Engineer: The target is acylphosphatase from Trypanosoma: MSQQGSEETRTSSSALQKKSNMIVRCHAFVRGRVQGVFYRKYAHKTAEELGLRGWVQNLPDGRVEWVAEGTRENIDSFVKWCHGGSPKARVEGVDVTTVAEGIKYSFERFEIRR

The starting minibinder is: QSEEERERRELEAMLPEDWRDDFRSIPREAVRFLYRIISREGEIDERLVREFERKLPAYALLLEALIKARRRRQ

This is the structural model for those sequences.
């Protein structure tokens, strides 16, 4: 996928490497039967395995909300996981509301918020 | 008298606070099986662990957390 007009001259490889090391922050909401099913604990485990930082919490309206920071690849993997969720979850949708690229980490770890 | 209520209290007391909200909603079947595995003295019976994971896979992380908690307190 990086063969396209990536202009692979002397500095192109370095630019592609820097972009792949870029940190992305993603903010999203999870709809469905996603509370009371350990969704947050499984999200926490998955986020730690992917080296993500941020948080996940239950909302009063029954949704789960999260923020995650990491490489684009790992954020994409986490979003993919969120569509399945924990074993007893019945996820109806994952609504990504913002994606910020080229940020610095704002969190030290991934935490469950109450 | 509810043996289930006592078993829930004992298991819940072992867990970190961030497990407790979801723990309160688990079915009686899960509580009883977890208690059977965790309350025995001595080594954890790995056959029971495998049976639990097969029958109640949704609660496998909870079982892992309880085993870890027991090891720290014992």
């Amino acid at each position: 996928m990086s063969q396209q007009g990536s202009e692979e001259t002397r500095t192109s490889s370095s630019a592609l490497q820097k972009k792949s090391n870029m940190i992305v922050r993603c903010h999203a909401f999870v709809r469905g039967r996603v509370q009371g099913v350990f969704y947050r604990k499984y999200a926490h485990k998955t986020a730690e395995e992917l080296g993500l930082r941020g948080w996940v919490q239950n909302l009063p309206d029954g949704r789960v909300e999260w923020v995650a920071e990491g490489t684009r690849e790992n954020i994409d993997s986490f979003v993919k996981w969120c569509h399945g969720g924990s074993p007893k979850a019945r996820v109806e949708g994952v609504d990504v509301t913002t994606v910020a690229e080229g940020i610095k980490y704002s969190f030290e770890r991934f935490e469950i918020r109450r | 008298q509810s043996e289930e209520e006592r078993e829930r209290r004992e298991l819940e007391a072992m867990l970190p606070e961030d497990w407790r909200d979801d723990f309160r909603s688990i079915p009686r079947e899960a509580v009883r099986f977890l208690y059977r595995i965790i309350s025995r003295e001595g080594e954890i019976d790995e056959r029971l662990v495998r049976e639990f994971e097969r029958k109640l896979p949704a609660y496998a992380l909870l079982l892992e957390a309880l085993i870890k908690a027991r090891r720290r307190r014992q």

Analyst: All structures and binding effects here are model predictions, so experiments might show something different.

Engineer: Is binding impaired by the binder substitutions W19D, D22Y, A58K and L61M?

Analyst: Yes, severely impaired in the prediction, with no reliable pose. Originally, W19 rests against target F38 and K41, and D22 forms a salt bridge with target R40. Losing that bridge may hurt, but the four changes can't be separated. The start remains our reference, the best design so far.

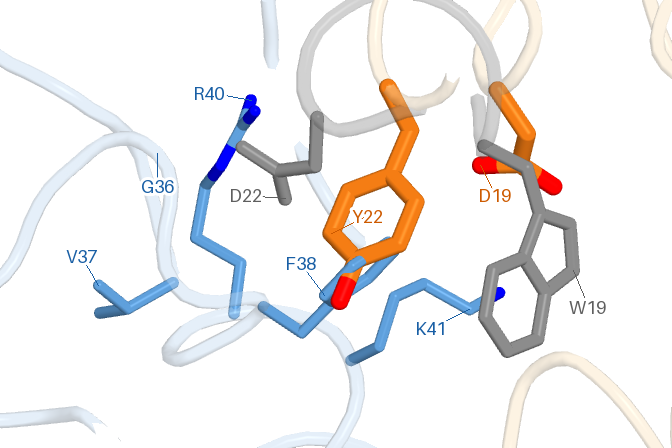
D22Y and W19D overlaid on the earlier pose near target F38, R40 and K41, with old side chains gray, new ones orange and target residues blue. These views use one predicted model apiece and draw its polar contacts as dashes; the discussion ignores those that don't recur across predictions.

Engineer: Hypothetically, would D21S with L61V make binding worse or better?

Analyst: Much worse, the model predicts, and it can't place the binder. D21 only grazes target R40, whereas L61 nestles against K41, Y42 and K45 on a target helix, so shortening the leucine is the likelier cause.

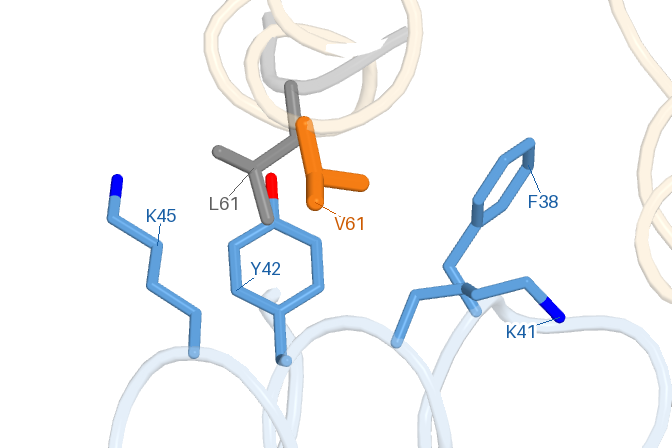
L61V beside target F38, K41, Y42 and K45.

Engineer: Up, down or flat: how do E17D and D21E affect binding?

Analyst: Flat, as computed. The longer E21 gains a salt bridge to target R40, while the shorter D17 loses one to target R114. These may cancel, and the reference stays.

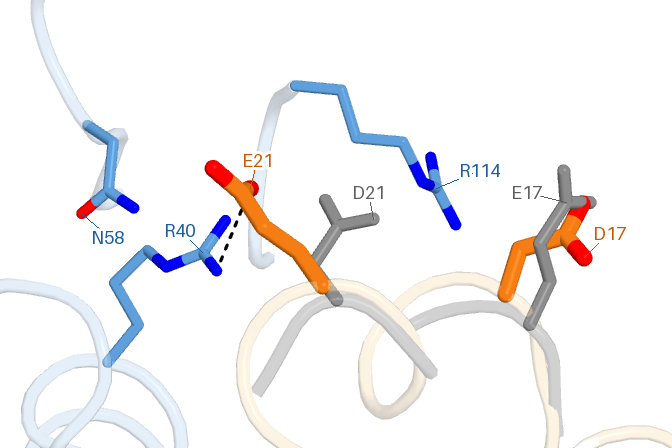
D21E and E17D with target R40, N58 and R114.

Engineer: Is binding impaired by L61Y alone?

Analyst: Yes, predicted binding falls sharply, leaving no credible pose. Tyrosine's bulky ring probably doesn't fit where leucine lies against target K41, Y42 and K45.

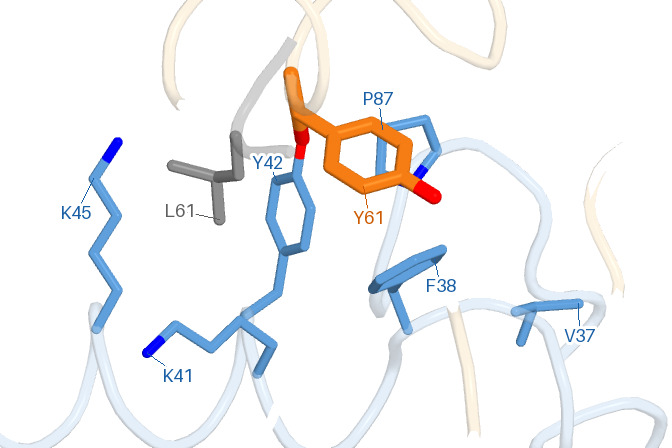
L61Y among target F38, K41, Y42 and K45.

Engineer: Would W19D, D21E and L62P make binding worse or better?

Analyst: Better in the model, so this becomes the reference. In binder helix 2, D19 keeps tryptophan's contact with target K41 and adds a salt bridge, while E21 pairs with target R40. In helix 5, P62 sits against target F38, which leucine hardly reached. Binder D18 loses its bridge to K41, and S25 trades its hydrogen bond to target G36 for packing. Charge pairing and closer nonpolar contact could both contribute.

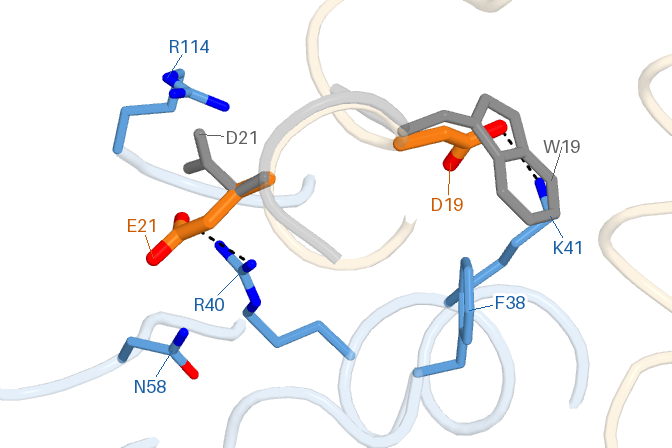
W19D and D21E near target F38, R40 and K41.

Engineer: Up, down or flat for D18M, D19W and S25E?

Analyst: Far down, by prediction, with no dependable placement. D18 had touched target I112, and S25 target G36. Restoring tryptophan also removes D19's bridge to target K41, so losing two neighboring acids may be part of the cost.

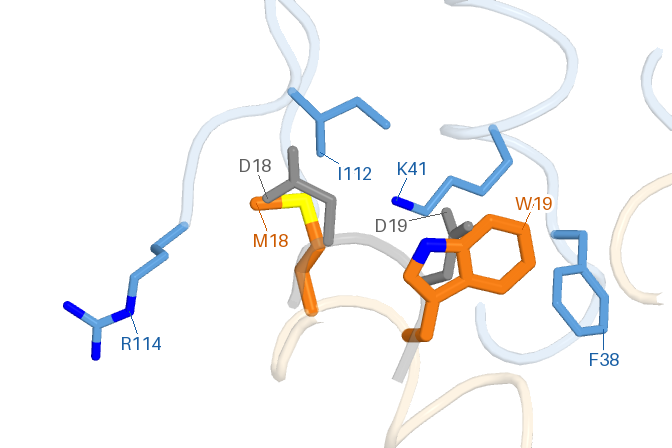
D18M and D19W beside target F38, K41 and I112.

Engineer: Does E53K impair binding?

Analyst: No, predicted binding is preserved. Neither residue at this helix 4 position makes lasting target contact, which may be why reversing the charge is tolerated. The reference keeps E53.

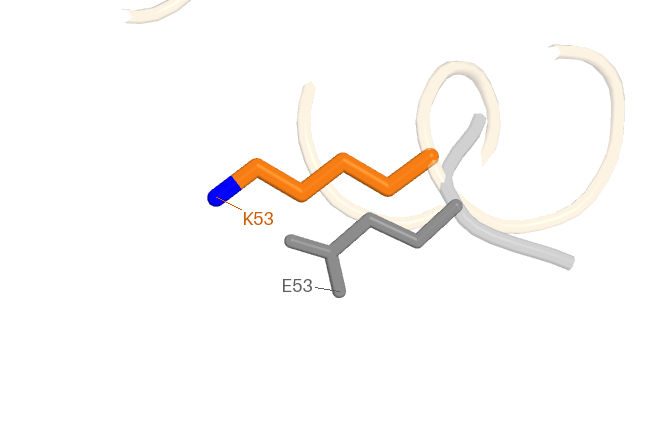
E53K, with no target residue close enough to draw.

Engineer: Would D18T, D19A, F23M and A58V bind worse or better?

Analyst: Far worse, computationally, with no settled pose. In the reference, D19 pairs with target K41, F23 meets target F38, and A58 tucks against target P87 and K88 while its backbone hydrogen-bonds to target Y42. Branched valine might crowd that spot, though the lost acids could matter as much.

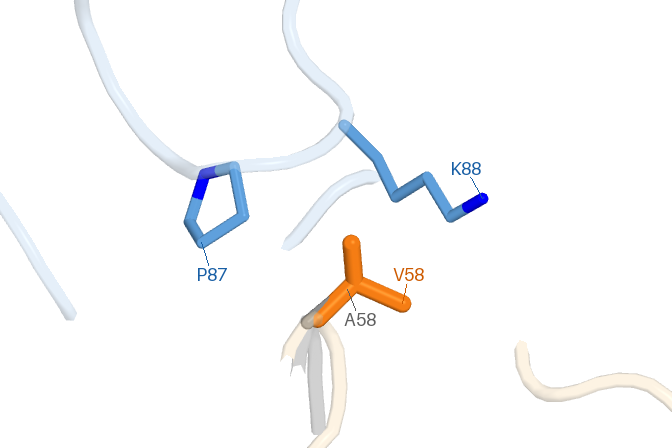
A58V overlaid on the earlier pose beside target P87 and K88.

Engineer: Up, down or flat with just D18Y?

Analyst: Steeply down in the prediction, and the binder's placement becomes uncertain. D18 lies against target I112. This round isolates the position, suggesting that it needs the negative charge, lacks room for a ring, or both.

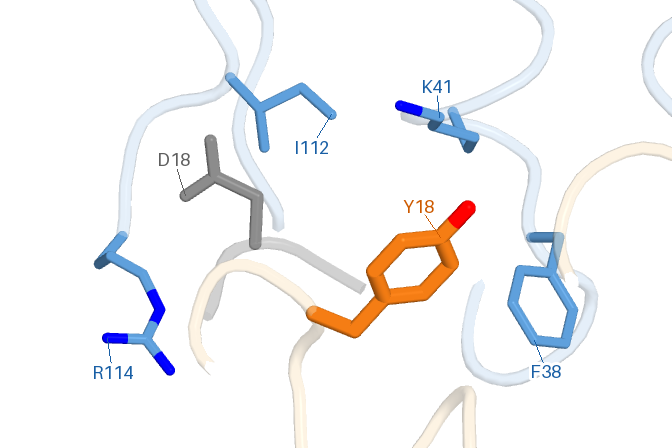
D18Y near target K41, I112 and R114.

Engineer: Is binding impaired by D18E with A60K?

Analyst: Not at all; it's predicted to be enhanced, and both enter the reference. E18 keeps the charge and the contact with target I112, while K60, like alanine, only brushes target Y42. The contacts don't explain the gain.

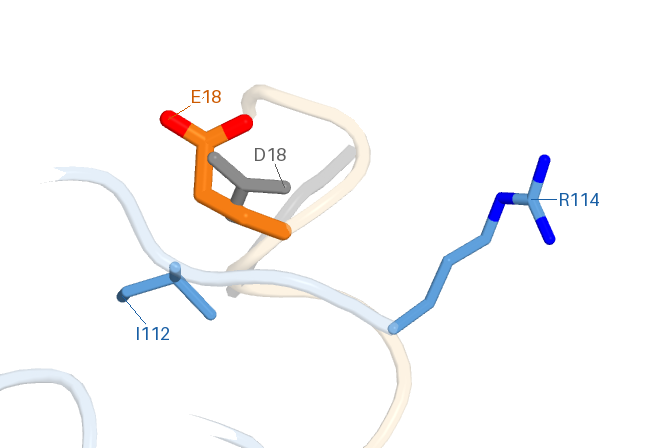
D18E beside target I112 and R114.

Engineer: Would E18F, P57V and A58N make it worse or better?

Analyst: Much worse, as modelled, with no trustworthy pose. A ring again replaces the acid beside target I112, echoing D18Y. Asparagine might also disturb A58's close fit against target P87 and K88.

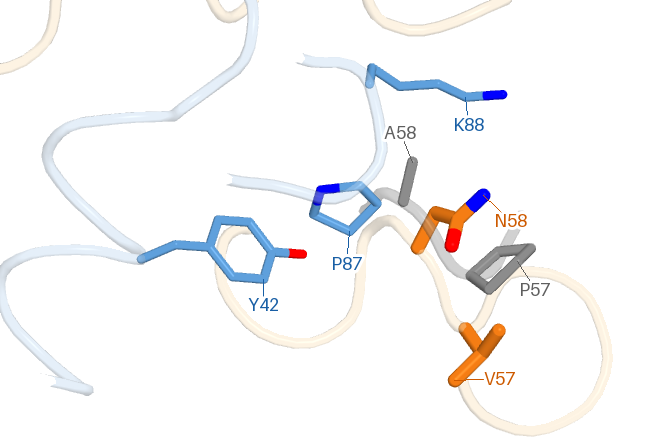
A58N and P57V near target Y42, P87 and K88.

Engineer: Up, down or flat for L56H?

Analyst: Up, the model says, making this the reference. Neither residue at this loop position holds a target contact. Binder S25 regains its hydrogen bond to the backbone of target G36, but any link is indirect and unexplained.

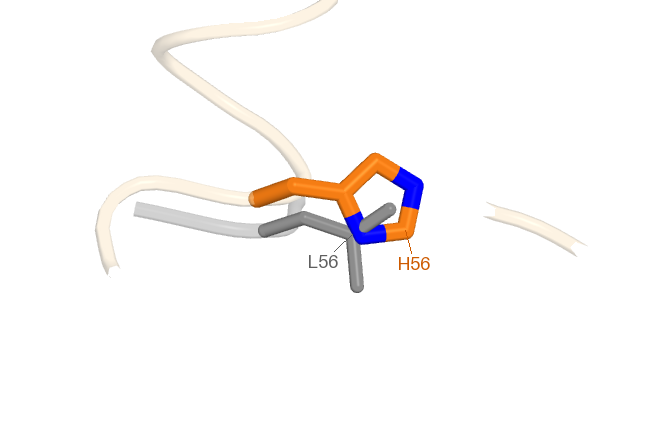
L56H, with no target residue within drawing range.

Engineer: Do D19Y, S25Y, L61A and P62I impair binding?

Analyst: Yes, heavily, in a prediction that finds no convincing pose. Tyrosine can't reproduce D19's salt bridge to target K41, and alanine offers little of L61's surface to the target helix. Contacts with target G36 and F38 may suffer too.

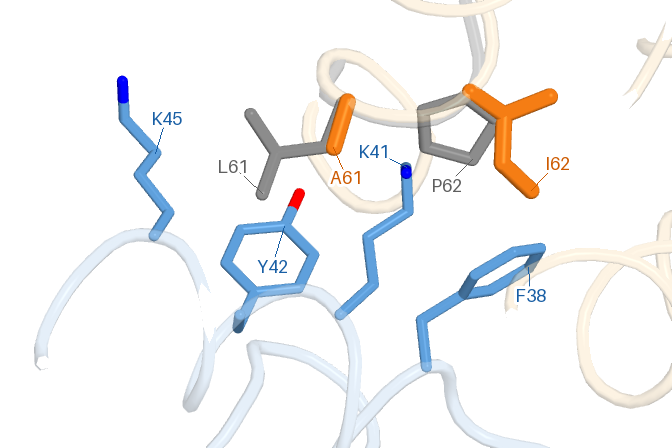
L61A and P62I overlaid on the earlier pose near target F38, K41, Y42 and K45.

Engineer: Would Q1M, S25Q, I26V and P57Y make binding worse or better?

Analyst: Better, by prediction, and all four carry forward. Y57 reaches target P87, where proline merely skimmed target Y42. Q25 packs against target G36 in place of serine's hydrogen bond. V26 retains contact with target F38, binder F23 now joins it there, and M1 makes no steady contact. Aromatic rings pack well against proline, so Y57 plausibly helps, but it isn't tested alone.

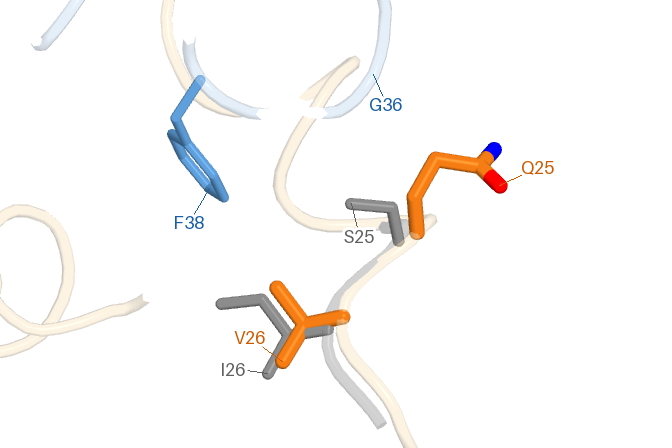
S25Q and I26V beside target G36 and F38.

Engineer: Up, down or flat with Y59K?

Analyst: Far down in the model, without a reliable pose. Binder loop residue Y59 leans on target F38, and a flexible, charged lysine is probably a poor replacement for that aromatic surface.

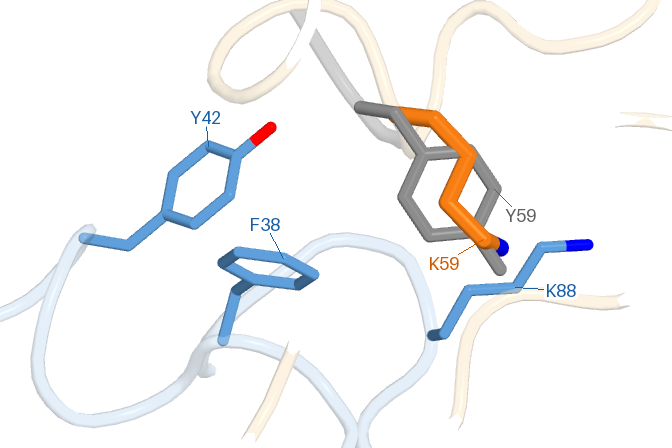
Y59K near target F38, Y42 and K88.

Engineer: Is binding impaired by E18K, D22R and Y59N?

Analyst: Yes, a large loss is predicted, with no clear docking position. E18's backbone hydrogen-bonds to target R40, and D22 forms a salt bridge with it. Positive charges there would likely repel that arginine, and Y59's ring against target F38 is gone too.

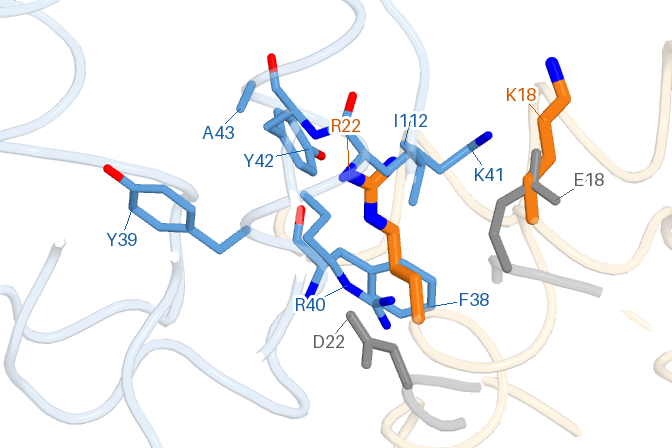
D22R and E18K overlaid on the earlier pose near target F38, R40, K41 and I112.

Engineer: Would D22N with L61I be worse or better?

Analyst: Much worse, as computed, and the pose is unresolved. D22 hydrogen-bonds to the backbone of target F38 and pairs with R40; asparagine keeps its size but lacks the charge. Isoleucine branches closer to the backbone than leucine and may fit the target helix less well. Either could be responsible.

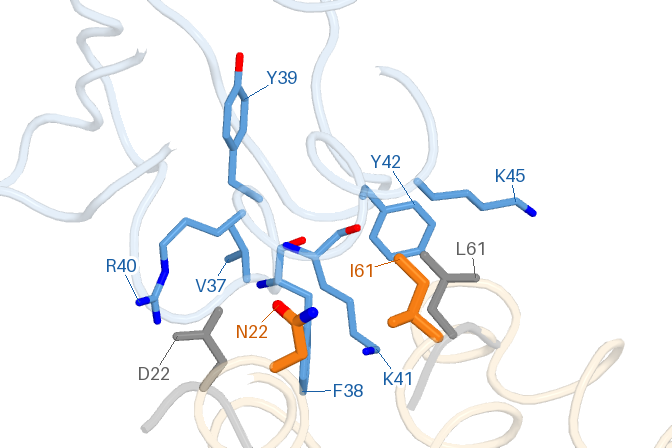
D22N and L61I overlaid on the earlier pose near target F38, R40, Y42 and K45.

Engineer: Up, down or flat for L61V with P62V?

Analyst: Down in the prediction, though a pose survives. V61 contacts target F38, K41 and Y42 but misses K45, which leucine reached. V62 still meets F38, while binder F23 loses it. A new salt bridge from binder E64 to target K45 apparently doesn't compensate.

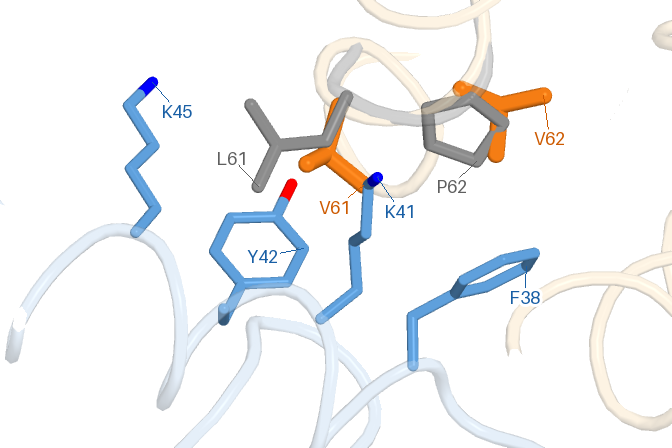
L61V and P62V against target F38, K41, Y42 and K45.

Engineer: Do D19L and D22Y impair binding?

Analyst: Yes, greatly, according to the model, which can't settle on a pose. The acids that paired with target K41 and R40 both become uncharged, probably costing helix 2 much of its hold. The reference stands.

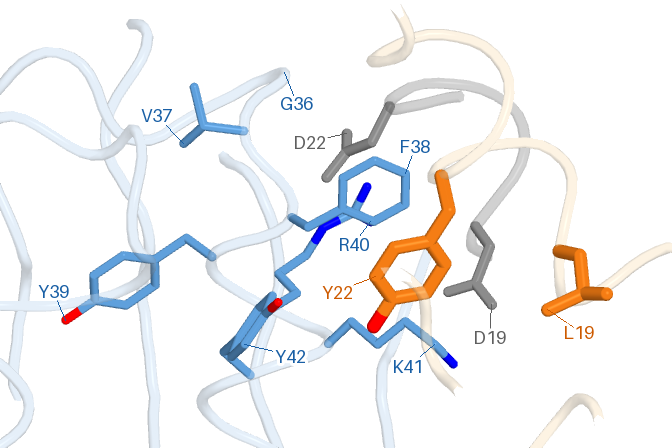
D22Y and D19L overlaid on the earlier pose near target F38, R40 and K41.

Engineer: Which design comes out best overall?

Analyst: The one carrying Q1M, D18E, W19D, D21E, S25Q, I26V, L56H, P57Y, A60K and L62P. It is predicted to bind far better than the start, with a confidently modelled interface: MSEEERERRELEAMLPEEDREDFRQVPREAVRFLYRIISREGEIDERLVREFERKHYAYKLPLEALIKARRRRQ

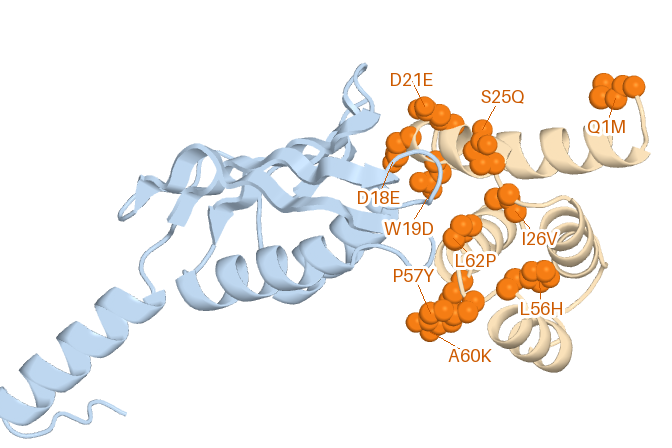
The whole final complex, with the target pale blue, the binder pale orange and side chains that differ from the start as orange spheres.

Engineer: What does this target want from a binder?

Analyst: The predictions favor acids along binder helix 2: D19 facing target K41, E21 and D22 facing target R40, and aspartate or glutamate at 18 beside target I112. They also favor nonpolar surface around target F38, supplied by binder F23, V26, Y59 and P62. Leucine is preferred at 61, spanning target K41, Y42 and K45, and small A58 and aromatic Y57 appear to suit the target loop at P87.

The clearest things to avoid are tyrosine at 18 or 61 and lysine at 59, each predicted to be very costly alone. Every variant replacing D19, D22 or A58 also fares far worse, though always alongside other substitutions. Even conservative changes at 22 and 61 appear only in poorer designs, so the predictions favor keeping aspartate's charge and leucine's shape there.